A protein surface that mixes aromatic rings with acidic side chains asks two things of a partner. It must shield the rings from water, and it must approach the carboxylates without leaving their charge buried and unpaired. The site considered here, on a transcriptional regulator from Pseudomonadota, is of this kind.

The target, possibly one domain of the protein: MNTACIDRLRELAESITTLSLSHLQPATRAKLHRNDLSVNAYPTEFGGLVYVGSPPHRTPVETDLALIAGLSSNAGIEWLFFDAEGPVVDGLPVFDSEQSTP

The starting minibinder, of 65 residues: GPETVEEIYERQQRNFEEMLEQILSDEDLGFSPEQKEKLVRIARRIHVREFARQVYRLAAEEAAA

Modelled complex:
């Protein structure tokens, strides 16, 4: 096995997990949309990409996000992509959508 | 009213460009150029997937009507 090839593949790897927006409370979803979360994030139309890695390590003040960020950091995940059609992860809290209008 | 495929494409392109600007101008986390390149690739995949999903949803709605 070529060690240099493995190291190259690791450099190209992206530590990202996609999951459902339903794991965030409606208020936290609104903050993500406005790009007003307590951690770095990049909103998308149907969710957003949230940094949960280190360095630097930052603990979100949003308690629902903080739970997920802590579990994700322990799993070696740096980015969470919350998406309206993302998978629901068993064992994480699920919150009802407050309202959705077209 | 309902969007056309062209309108969806233009909106998704605008969304991608806005996200790119945010990524490239973000100095808060001190990301290296290499980390930013990875983020750009992630962003591109996200927006391509979002475009495709919306087009398929539009096609499914038209078939159901």
């Amino acid at each position: 096995m070529n060690t240099a090839c493995i190291d190259r593949l690791r450099e190209l790897a992206e530590s990202i997990t996609t999951l459902s927006l339903s794991h965030l409370q409606p208020a936290t979803r609104a903050k993500l949309h406005r790009n007003d979360l307590s951690v770095n994030a990049y909103p998308t139309e149907f969710g957003g990409l949230v940094y949960v890695g280190s360095p630097p390590h930052r603990t979100p003040v949003e308690t629902d996000l903080a739970l997920i960020a802590g579990l994700s950091s322990n799993a070696g995940i740096e980015w969470l992509f919350f998406d309206a059609e993302g998978p629901v992860v068993d064992g994480l809290p699920v919150f009802d959508s407050e309202q959705s209008t077209p | 009213g309902p969007e056309t495929v062209e309108e969806i494409y233009e909106r998704q392109q605008r969304n991608f460009e806005e996200m790119l600007e945010q990524i490239l101008s973000d100095e808060d986390l001190g990301f290296s150029p290499e980390q930013k390149e990875k983020l750009v690739r992630i962003a591109r995949r996200i927006h391509v997937r979002e475009f495709a999903r919306q087009v398929y949803r539009l096609a499914a709605e038209e078939a159901a009507a």

Two binder helices and the loop joining them lie against the target's strands and neighbouring loops. All structures and binding outcomes described here are computed, and none is measured. Each mutant is made from the best design so far and compared with it, so replacements always refer to the binder.

## Mutant 1: I23A+I42F+R53Y

In helix 1, I23 rests on the target's Y42. In helix 2, I42 meets the target's E14, I16 and L49, and R53 forms salt bridges with its D83 and E85. The mutant is predicted to bind far more weakly, with no reliable placement on the target. Lost packing, a crowded ring or lost charge pairing could each be responsible.

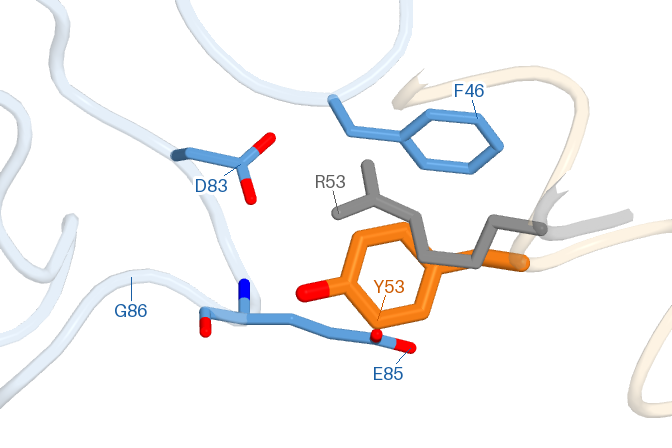
R53Y, laid onto the earlier design's pose near target F46, D83 and E85, with the old side chain gray, the new one orange and the target's residues blue. Each close-up shows one of several predicted models, with close polar atoms joined by dashes; the discussion ignores those that don't recur across predictions.

## Mutant 2: F31H+I46M+E50R

The binder's loop residue F31 lies against target Y51 and W79. In helix 2, I46 touches target F81, while E50 hydrogen-bonds to target T44 beside F46 and D83. A large predicted loss follows, and the complex is poorly defined. Polar histidine may suit the aromatic patch badly, but its effect cannot be separated from the other two.

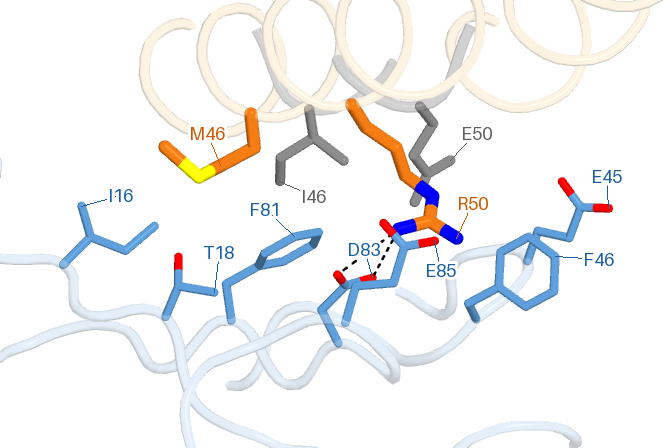
E50R and I46M, with target residues including F46, F81 and D83.

## Mutant 3: E50L

Here E50 changes alone. Its hydrogen bond to target T44 and its contact with F46 hold it close to the like charge of D83. The mutant outperforms the starting design in silico and becomes the best design so far. Leucine only grazes target F46 and D83, so the benefit probably owes more to removing an awkward carboxylate than to new packing.

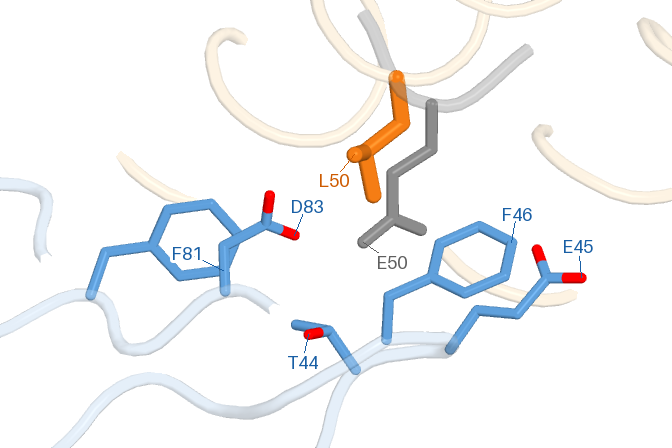
E50L among target T44, F46, F81 and D83.

## Mutant 4: N15D

N15, in helix 1, hydrogen-bonds to target E45. The predicted effect is strongly negative, and no dependable binding arrangement emerges. Aspartate has nearly the shape of asparagine, which points to a chemical cause: a hydrogen-bond donor becomes a negative charge facing another.

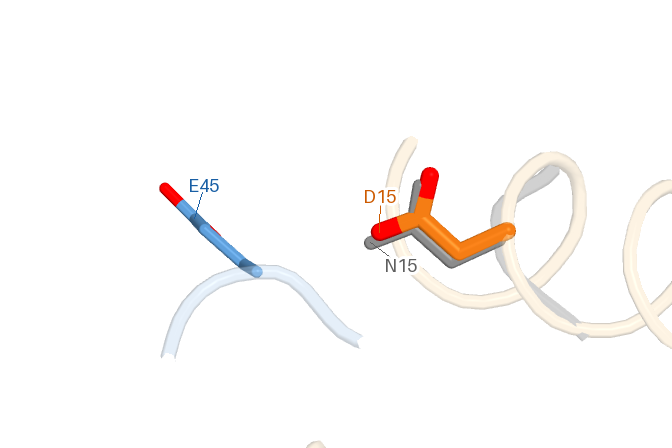
N15D beside target E45.

## Mutant 5: R49F

From helix 2, R49 makes a hydrogen bond to target T18. This mutant underperforms badly in silico, and its position on the target is uncertain. Phenylalanine cannot make that bond, but without a trustworthy structure the size of the loss remains unexplained.

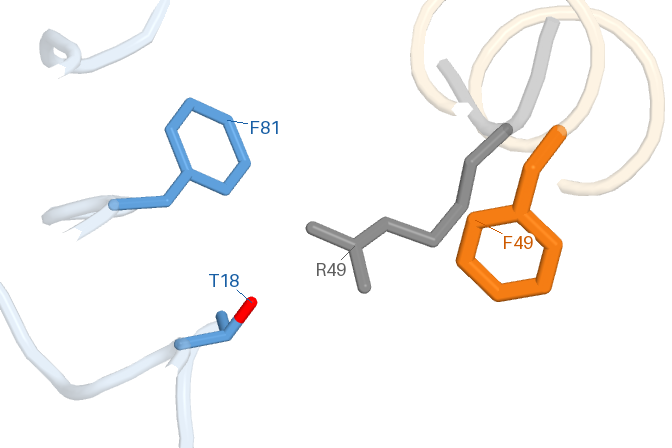
R49F, laid onto the earlier design's pose near target T18 and F81.

## Mutant 6: R11N

R11, in helix 1, forms a salt bridge with target E45. The mutant is predicted to bind more weakly. The shorter, neutral asparagine finds no lasting partner, and binder Q12 also loses its hydrogen bond to E45. A long cation plausibly helps hold this part of the helix against the acidic loop.

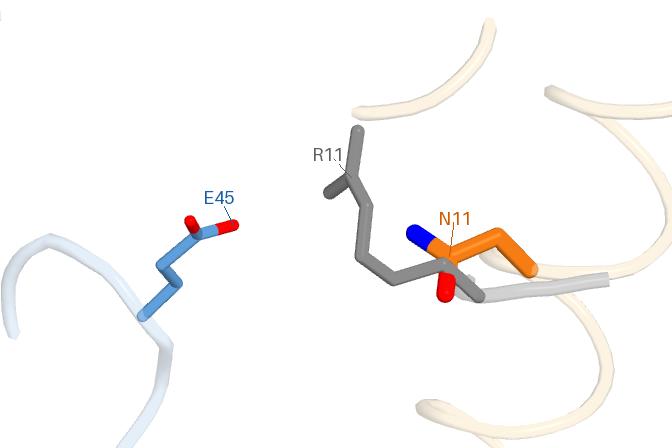
R11N beside target E45.

## Mutant 7: N15D+E18R+F31M

N15 bonds to target E45, E18 in helix 1 has no regular partner, and F31 lies on target Y51 and W79. The result is a predicted loss, though milder than with N15D alone. D15 now sits near the like charge of E45, and M31 keeps only the W79 contact. Both changes may hurt, and the contacts do not explain why the combination does less harm.

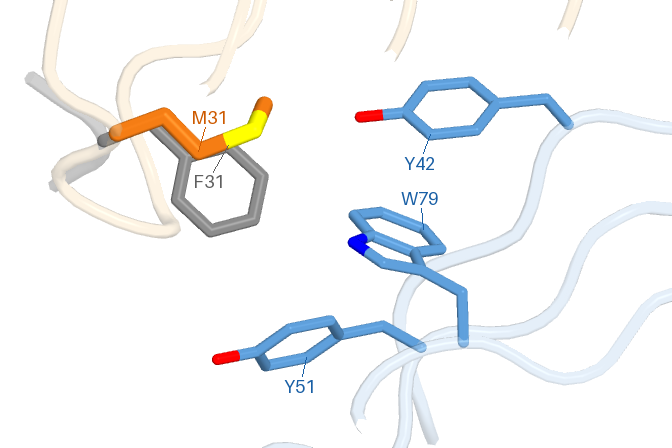
F31M among target Y42, Y51 and W79.

## Mutant 8: Q12G+I23E+I46L

Q12, in helix 1, hydrogen-bonds to target E45, while I23 covers target Y42 and I46 covers target L49 and F81. Predicted binding is much weaker, with no credible model of the complex. Glycine may loosen the helix, glutamate brings charge to a nonpolar contact, and leucine changes the packing shape. Any of these could contribute.

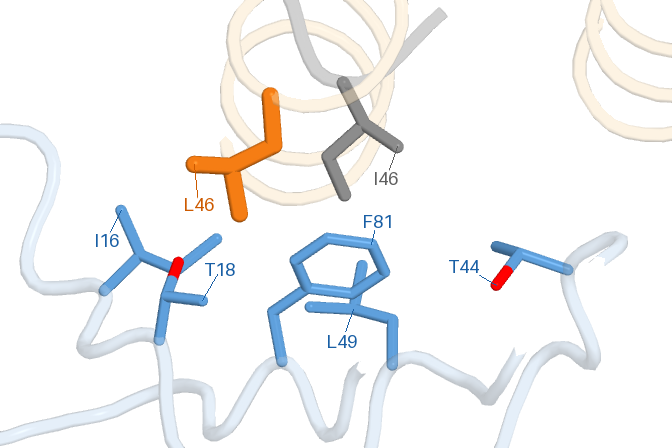
I46L, laid onto the earlier design's pose near target I16, L49 and F81.

## Mutant 9: L29V+R49A+A65Q

L29, in the connecting loop, touches target N40, R49 bonds to target T18, and the terminal A65 has no steady contact. Predicted binding is essentially unchanged, and the mutant is not kept. V29 touches target N40 and P56, while A49 and Q65 engage nothing consistently. Unless another change compensates, the bond to T18 seems dispensable.

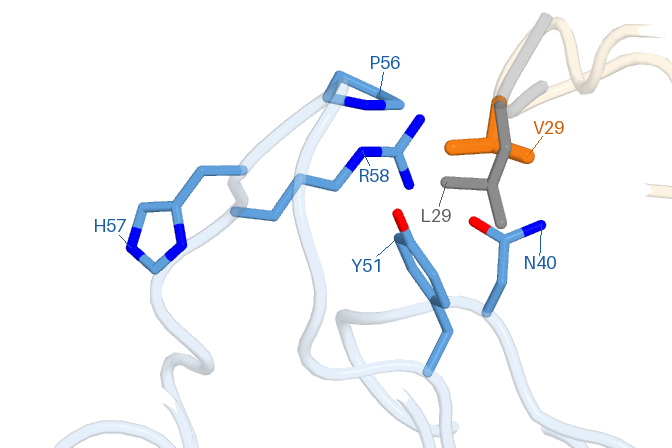
L29V near target N40, Y51 and P56.

## Mutant 10: R49Y

R49, the partner of target T18, again receives an aromatic ring. The predicted effect is neutral, so arginine stays. Tyrosine exchanges the hydrogen bond for packing against target F81. Since tyrosine is tolerated, neither ring bulk nor the lost bond readily explains the result with phenylalanine.

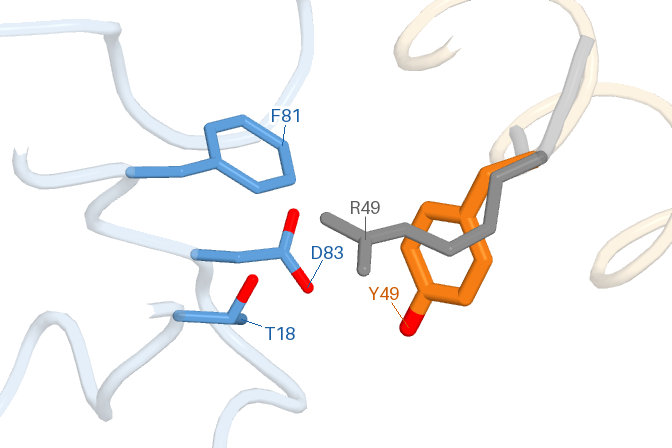
R49Y near target T18, F81 and D83.

## Mutant 11: L39A+Q54E+R57K

Along helix 2, L39 contacts target Y42 and W79, Q54 brushes target E45 and F46, and R57 pairs with target E85. The mutant is predicted to bind more tightly, and all three replacements are carried forward.

A39 still touches W79, K57 preserves the salt bridge, and E54 has no stable contact. Elsewhere, binder I23 reaches target W79 and binder D28 engages target N40 and R58, while helix 1 loses its three polar links to E45. The smaller side chain at 39 may let the binder settle differently, although no replacement is tested alone.

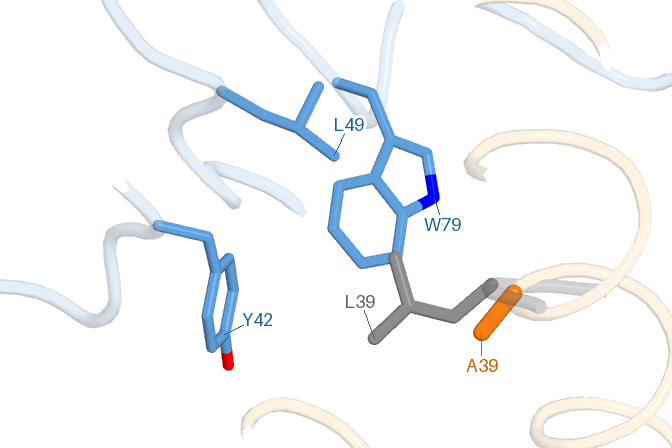
L39A among target Y42, L49 and W79.

## Mutant 12: L29A+E34A+E61A

L29 now lies against target N40 and Y51, whereas E34 and E61, in helix 2, have no persistent partners. The three alanines bring a predicted gain, making this the best design so far. A29 retains the N40 contact, and the other two stay unengaged. Binder Q35 gains hydrogen bonds to target Y51 and the P55 backbone, and binder D28 adds a backbone hydrogen bond with target R58. A closer loop fit could be the reason, as could less negative charge near an acidic target.

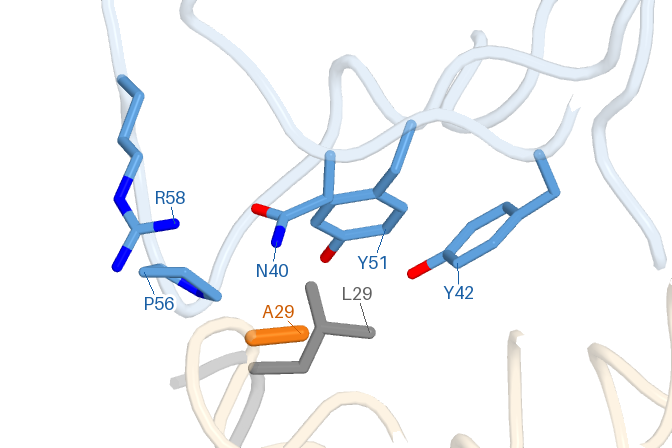
L29A near target N40, Y51, P56 and R58.

## Mutant 13: I23V+R41K+R49Q

I23 rests on target Y42, R41 in helix 2 forms a salt bridge with target E14, and R49 only skims target T18. In silico, the mutant underperforms. V23 keeps its contact and Q49 has none, while K41 touches E14 without pairing with its charge. The missing salt bridge is a likely cause, though valine's smaller surface may also matter.

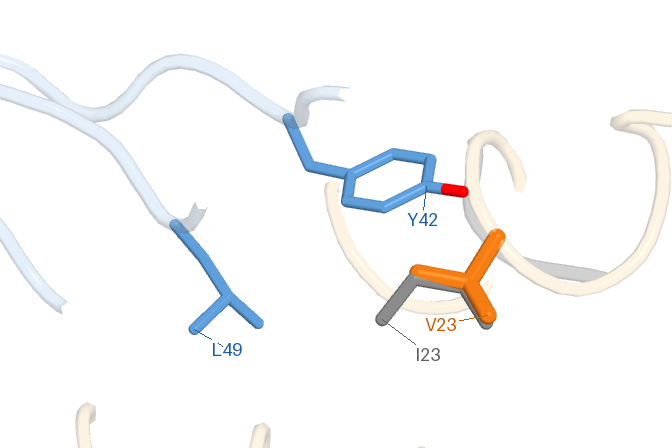
I23V near target Y42 and L49.

## Mutant 14: Q12I

In the best design so far, Q12 once more hydrogen-bonds to target E45. Predicted binding holds level, and glutamine is retained. Isoleucine instead leans on target F46, while binder N15 gains bonds to target T44 and the E45 backbone. These contacts may offset the lost one.

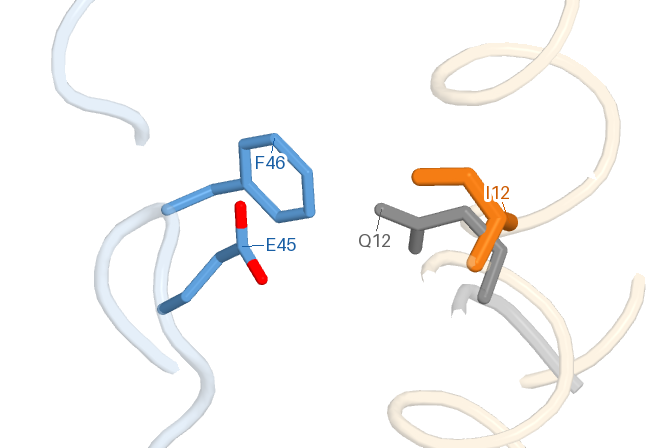
Q12I beside target E45 and F46.

## Mutant 15: M19P+L50I+E54Y

M19, in helix 1, spans target Y42, T44 and L49. L50 now sits against target F46 and F81, and E54 touches target F46 near E45. The predicted loss is large and leaves no convincing bound structure. Proline is the chief suspect, because it disrupts helices and removes a broadly packed side chain, but the other replacements may share the blame.

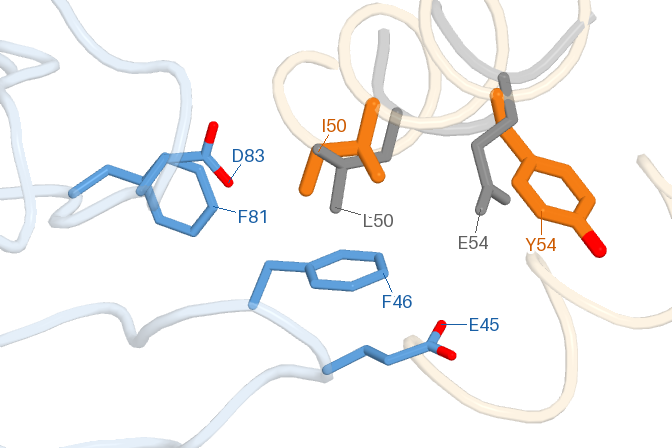
L50I and E54Y near target E45, F46, F81 and D83.

## Mutant 16: F31Y+Q35E+E54F

F31 contacts target Y51 and W79, Q35 bonds to target Y51 and the P55 backbone, and E54 lies on target F46. The mutant is predicted to bind far more weakly.

Y31 leaves W79 and hydrogen-bonds to target N40 and Y42, while binder D26 and D28 lose their bonds to N40. E35 keeps only the Y51 bond, and F54 stays on F46. The new hydroxyl may displace the loop's existing bonds, and glutamate cannot donate to a backbone carbonyl as glutamine can.

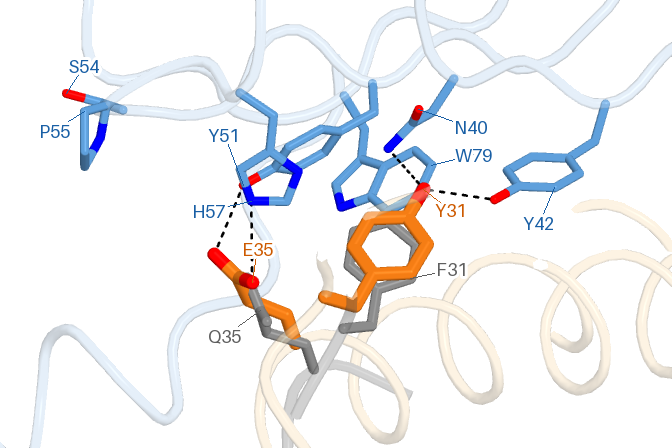
F31Y and Q35E among target N40, Y42, Y51, P55 and W79.

## The resulting design

The best design overall is mutant 12: GPETVEEIYERQQRNFEEMLEQILSDEDAGFSPAQKEKAVRIARRIHVRLFAREVYKLAAAEAAA

It carries L29A+E34A+L39A+E50L+Q54E+R57K+E61A and is predicted to bind far more tightly than the start, with a confidently modelled interface.

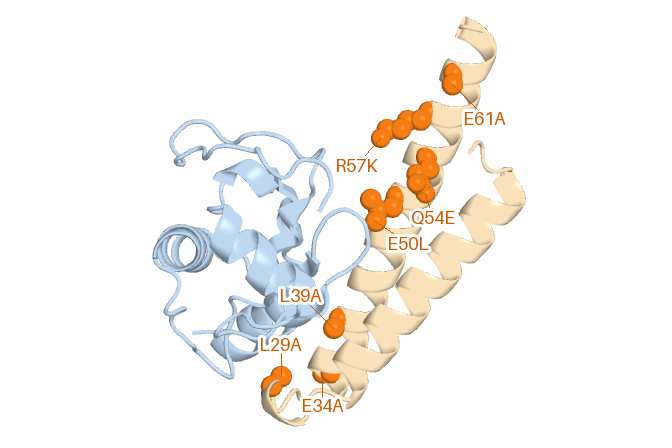
The final complex, with the target pale blue, the binder pale orange and the side chains that differ from the start as orange spheres.

The predictions favor a nonpolar centre, in which binder M19, I23, F31, I42, I46 and L50 cover the target's Y42, F46, L49, Y51, W79 and F81. Around it, they favor cations and hydrogen-bond donors facing the acids: R11 and N15 at target E45, R41 and R45 at target E14, and R53 and K57 at the target's D83 and E85 patch. Binder D26, D28 and Q35 secure the loop region through polar contacts, and small residues at 29 and 39 appear to suit it, though that evidence comes from combined replacements.

Binder positions 12 and 49 allow some variety, but phenylalanine at 49 is disfavored. The clearest other things to avoid are an acid at 15 or 50 and the loss of arginine at 11. Less directly, the predictions argue against proline in helix 1 and against polar groups at 23 or 31, where the target offers aromatic rings.